A minibinder against a peptidyl-prolyl cis-trans isomerase

We began with a 65-residue minibinder that rested a helix, a strand and a long loop against its target, a peptidyl-prolyl cis-trans isomerase from a Gammaproteobacteria bacterium. All structures and binding outcomes here were predicted, not measured.

The target sequence: MAEFHKNRLPPMLSRKPRTSKRLFGAREPVAPPPPQHLVEDGHVVTIDYKLLDETGRVLDTTEGRGLLSYIHGSDQLPRAFQEKLQGRQAGEKVNHQFGASEVYGPRDSANVTELERPLLEGVHEIKPGMRFQTMTDEGLRCVTVLDVDDNVVTVDLSHPLAGQKLLFTATVVSVRPAAREELASGKVL

The starting binder: MTQKELEKLVLKLMEKYDIEEIVIFDEEYGPLRPIDHDLLAVYYIKKGEKKRMIIYPNGDYEVLN

Here is the predicted structure of the unmutated complex.
Amino acid sequence: MAEFHKNRLPPMLSRKPRTSKRLFGAREPVAPPPPQHLVEDGHVVTIDYKLLDETGRVLDTTEGRGLLSYIHGSDQLPRAFQEKLQGRQAGEKVNHQFGASEVYGPRDSANVTELERPLLEGVHEIKPGMRFQTMTDEGLRCVTVLDVDDNVVTVDLSHPLAGQKLLFTATVVSVRPAAREELASGKVL
Amino acid sequence: MTQKELEKLVLKLMEKYDIEEIVIFDEEYGPLRPIDHDLLAVYYIKKGEKKRMIIYPNGDYEVLN
Repeated sequence: MAEFHKNRLPPMLSRKPRTSKRLFGAREPVAPPPPQHLVEDGHVVTIDYKLLDETGRVLDTTEGRGLLSYIHGSDQLPRAFQEKLQGRQAGEKVNHQFGASEVYGPRDSANVTELERPLLEGVHEIKPGMRFQTMTDEGLRCVTVLDVDDNVVTVDLSHPLAGQKLLFTATVVSVRPAAREELASGKVL
Repeated sequence: MTQKELEKLVLKLMEKYDIEEIVIFDEEYGPLRPIDHDLLAVYYIKKGEKKRMIIYPNGDYEVLN
């Protein structure tokens, strides 16, 4: 069996060296990639995503706005989305269609109410589809203008996506353990 | 600042300044994004009078007349 003299090589497995120039250019080791972190509680997850309606209209996206980073297990992202990202690693993609009340609940006609016009009068022309935040009994809420007439503005207090079937498509861009300061503050730093 | 931090600030401002109604204008609000607000134009009612302030991204604010 050939000891053709180059015995040295095979036990290629026989190790190397490592020394200097890393890896001598003539020899390229086939090393597995470093272990990657998985999406799980206490990790900062960075995603590139689109959220679409049933017709394919984009409702929200990172495109043009930069990637989204959040702390997995926190309230920064709805739990339903986090569940679909759980256990994935950088480079993985997710596609999932959520039912109409699965993420933000149903649209409830009891959340449609009327506001008097005086507060915003003279500041902005109020139009259907405008959004602003106001304090409610349930805290600070974004409301959507449904209709405007001479004396009142009809608004919807429901989450903008309540009652909406959603197609969530995302790519995990990176995953890392959260720093202690991030966990204590609840912010990605 | 985050949306939760903004809510806390708004609650403290409403108590400190006896604010009756408040509206915050933020055209960049996205339903999934953690809020990293730019300048927020705030309109509010105090003792029946319309007032304005600006809230800055770091949580500072400036009352305008």

The binder's first helix lay against target M135 and L140. Its first strand formed backbone hydrogen bonds with target Q133 and T134. The following loop placed binder L32 among target Y49, L51, P78 and F81, and binder R33 beside target R65.

Following F25L/L32I, the complex showed improved predicted binding, and this variant became the baseline. Binder position 25 traded target M130 and F132 for V123. Isoleucine at 32 kept target Y49, F81 and the backbone hydrogen bond to D60, exchanging L51 and P78 for L77. Either change could have been responsible.

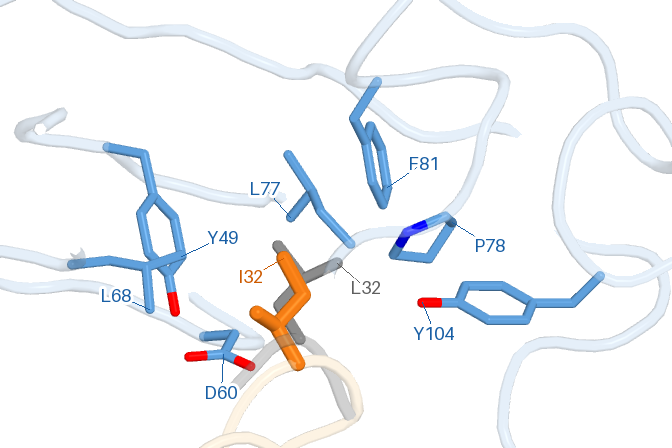
L32I near target Y49, D60, L77 and F81, with the old side chain gray, the new one orange and target residues blue. Throughout, dashed lines are the polar contacts of just the one model drawn; the text counts only contacts that most of the models share.

Once M14F/R33I was introduced, the binder was predicted to bind far more loosely, with no reliable placement on the target. The methionine had touched target M135, and the arginine had hydrogen-bonded to the backbone of target R65, G66 and L67, which an isoleucine side chain cannot do.

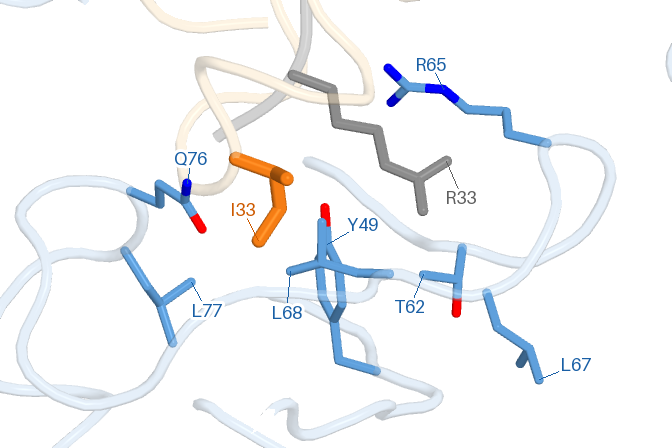
R33I near target R65, L67 and L68.

Predicted affinity for Y29R/I32K was severely compromised. The tyrosine had lain against target Q133, C142, H159 and P160, and the isoleucine against Y49, L77 and F81. The binder shifted, and neither replacement found a lasting partner, perhaps because charges suited these largely nonpolar surfaces poorly.

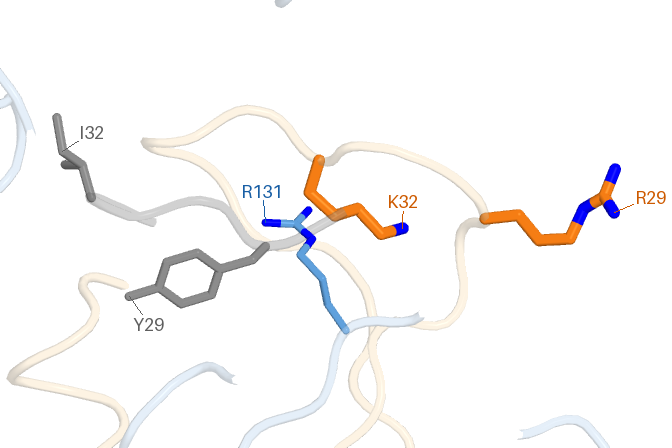
Y29R/I32K with target R131, the old binder laid onto the new pose.

Following I35H/I45L, modelled binding was essentially unchanged, and the baseline stayed. Binder position 35 only grazed the target before and after, while leucine at 45 met target L119 as isoleucine had.

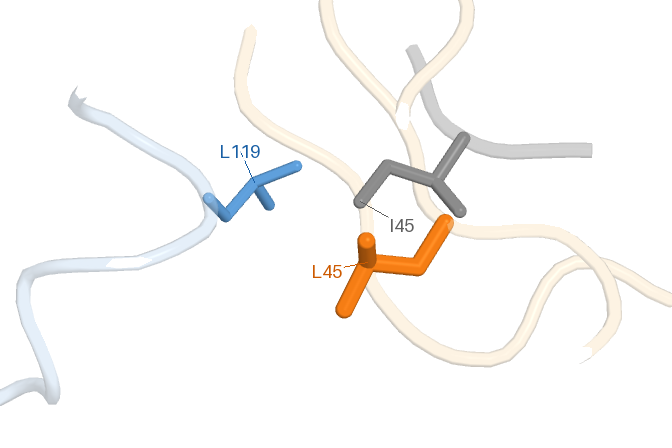
I45L beside target L119.

With E7I/D26E in place, the binder was expected to hold far more weakly, and no dependable complex emerged. Binder E7 had hydrogen-bonded to the backbone of target L140, and binder D26 to target R131 and Q133. Removing one carboxylate and extending the other may have disrupted these bonds.

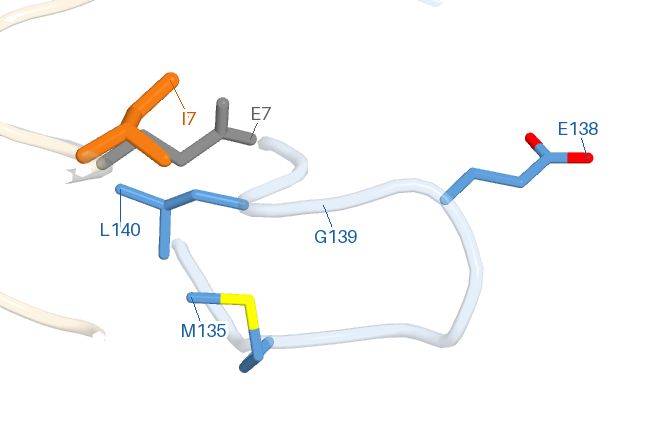
E7I near target G139 and L140, the variant laid onto the earlier pose.

Computed affinity for E27D/R33Y was reduced. Binder position 27 remained at the fringe, near target R131. Tyrosine at 33 gave up the arginine's hydrogen bonds and merely brushed target Y104 and H159, making it the likelier cause.

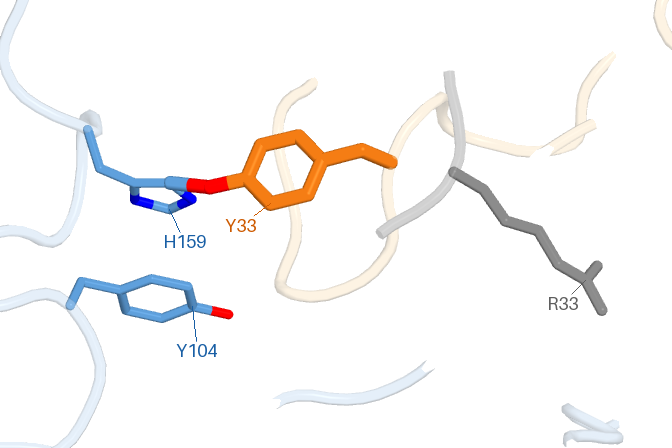
R33Y with target Y104 and H159, the old binder laid onto the new pose.

Following I24N/D26W, predicted binding was greatly impaired, and the binder's position became uncertain. The original residues had paired backbone to backbone with target Q133 and R131. A polar group at 24, a bulky ring at 26, or both may have disturbed that pairing.

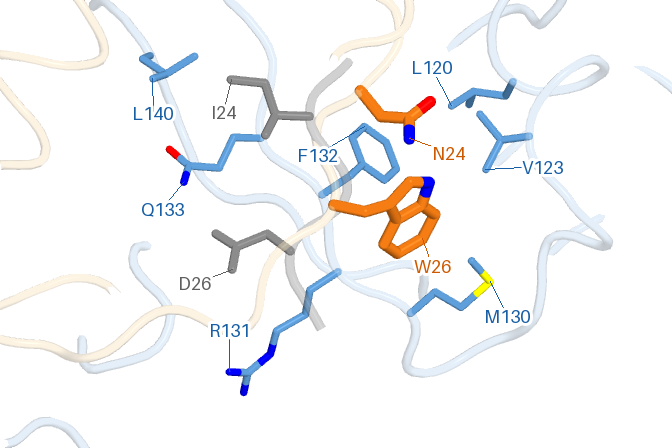
I24N/D26W near target R131, F132 and Q133, the variant laid onto the earlier pose.

Once E21D was made, the binder was modelled as binding more loosely. The shorter aspartate actually made fuller contact with target L119, so the local contacts did not explain the decline.

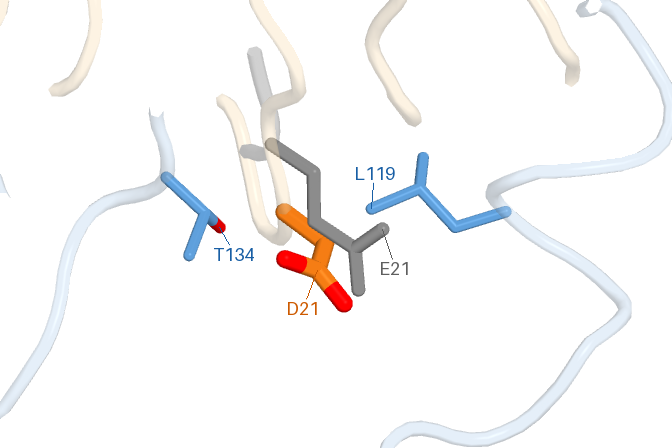
E21D beside target L119 and T134.

Expected affinity for Y29L/R33K was compromised. Leucine met target R131 in place of the tyrosine's broad patch, and lysine only skimmed target Q76. Lysine preserved the charge, but it lacks arginine's flat guanidinium group, which can bridge several backbone carbonyls.

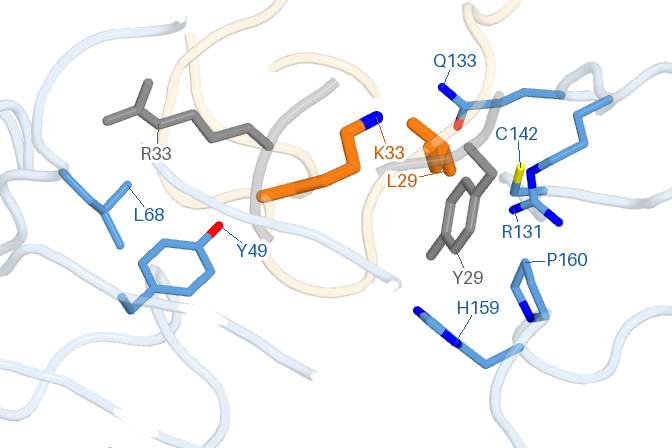
Y29L/R33K with target L68, R131, Q133 and H159.

Following E20K/R33L, the complex showed impaired predicted binding. Binder position 20 had no lasting contact in either form. Leucine at 33 nestled among target Y49, L68, L77, P78 and F81, but this new packing apparently did not repay the lost hydrogen bonds.

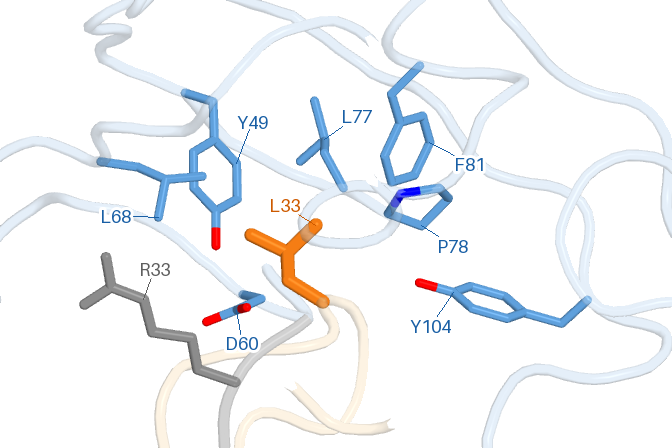
R33L among target Y49, L68, L77 and F81, the old binder laid onto the new pose.

With R33L alone, the binder was again predicted to bind more loosely than the baseline. Leucine touched target Y49 and made none of the arginine's hydrogen bonds. This change was therefore costly even without E20K.

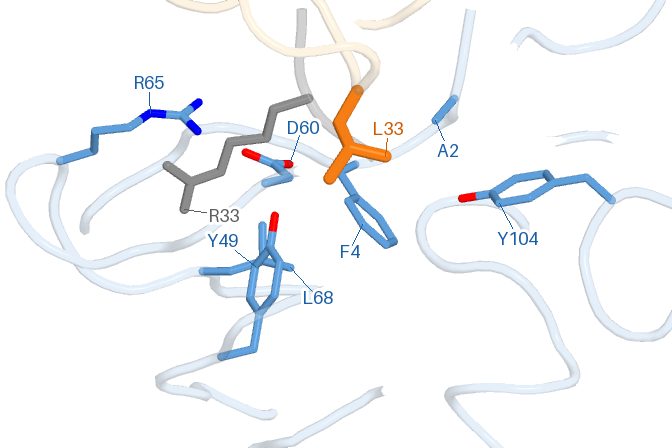
R33L near target Y49, D60, R65 and L68.

Modelled affinity for L11Y was lower. Both side chains rested on target M135, while binder E7 lost its contact with target G139. The larger ring may have nudged the helix, though the contacts gave no clear cause.

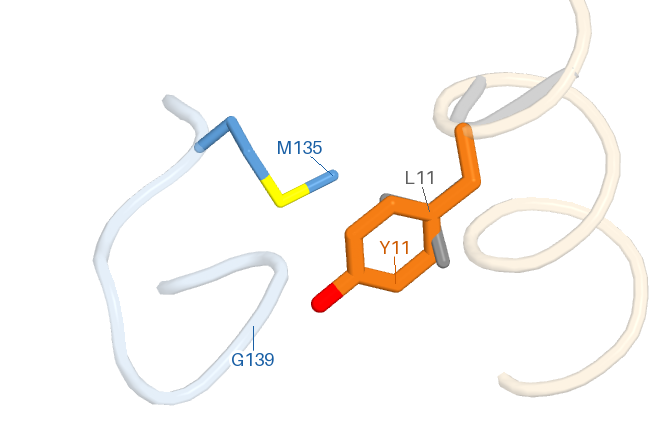
L11Y beside target M135 and G139, the old binder laid onto the new pose.

Following the reversion I32L, computed binding weakened. Leucine kept target F81 but lost Y49, L77 and the backbone bond to D60. Isoleucine, which branches closer to the backbone, seemed to fit this pocket better, suggesting that it had contributed to the first variant's gain.

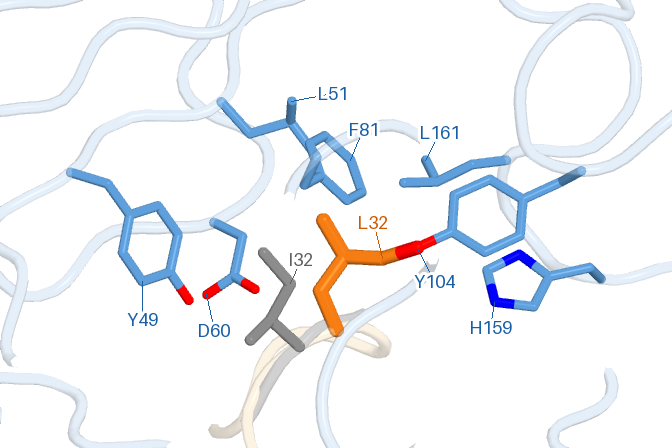
I32L among target Y49, L51, D60 and F81.

Once G30L was introduced, the binder was predicted to bind more tightly, and this became the baseline. Glycine had scarcely reached target L59 and D60, whereas leucine lay against D60 and R65. Binder E28 also gained a salt bridge to target R65, and binder I32 reached target L51. Even charged residues have carbon stems, and leucine plausibly filled a gap beside them.

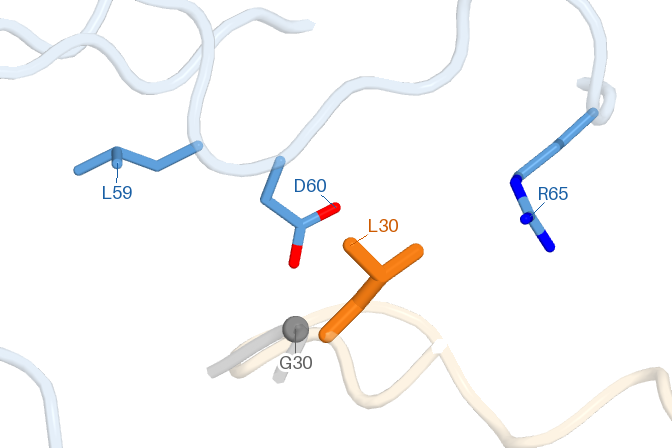
G30L beside target L59, D60 and R65.

Predicted affinity for I24M/P31F fell sharply, with no trustworthy bound arrangement. The isoleucine had paired with the backbone of target Q133, and the proline had sat against target D60 and L161. Isoleucine favors strands and proline stiffens loops, so either change may have cost the binder its local shape.

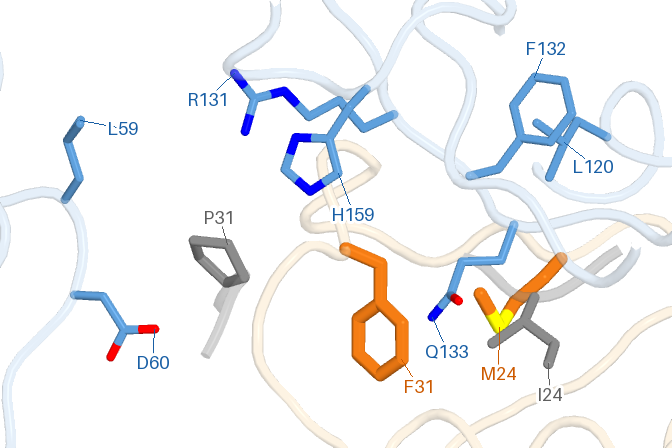
I24M/P31F near target D60, F132 and Q133, the variant laid onto the earlier pose.

Following R33I alone, modelled binding was greatly impaired. Isoleucine kept the backbone bond to target D60 but left R65 and G66 for Y49, L77 and F81. Binder L30 and P31 both lost target D60, and the salt bridge from binder E28 disappeared. The hydrophobic side chain may have pulled the loop toward the pocket that served binder I32.

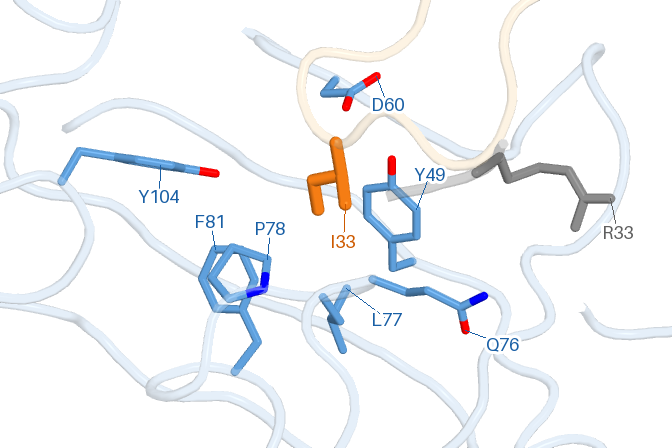
R33I among target Y49, D60, L77 and F81, the old binder laid onto the new pose.

With K4N/V23Y in place, the binder was expected to bind about as before, and the changes were not kept. Asparagine lost the lysine's contact with target D75, while tyrosine retained target L119, L120 and F132 and added T134. The effects may have been small or may have cancelled.

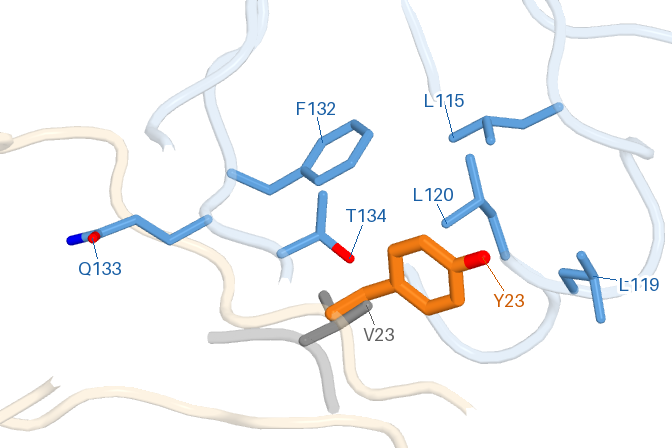
V23Y near target L119, L120, F132 and T134.

The best design thus carried F25L/L32I/G30L. Its interface was confidently modelled, and its predicted binding was far better than that of the starting design.

Its sequence: MTQKELEKLVLKLMEKYDIEEIVILDEEYLPIRPIDHDLLAVYYIKKGEKKRMIIYPNGDYEVLN

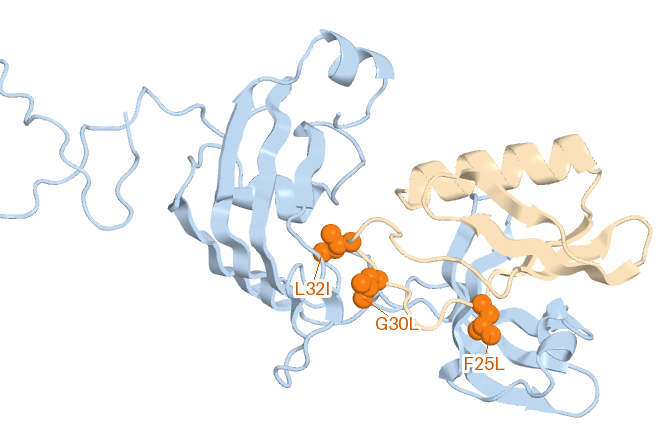
The whole final complex, with the target pale blue, the binder pale orange and the side chains changed by F25L/L32I/G30L as orange spheres.

So what did this target want? The predictions favored a closely fitted binder loop, with leucine at 30 against target D60 and R65, isoleucine at 32 in the pocket of target Y49, L51 and F81, and arginine at 33 bonding to the backbone of target R65 and G66. Single changes supported each of these, as well as leucine over tyrosine at 11 and glutamate over aspartate at 21.

Less certainly, because they were only changed in pairs, the predictions favored keeping binder I24 and D26 along the target strand, E7 by target L140, and tyrosine at 29 and proline at 31 in the loop. Leucine at 25 was carried forward without a test of its own. Binder positions 4, 23, 35 and 45 appeared more tolerant. The predictions argued against putting positive charges at both 29 and 32, and most consistently against replacing binder R33, even when the replacement found new hydrophobic contacts.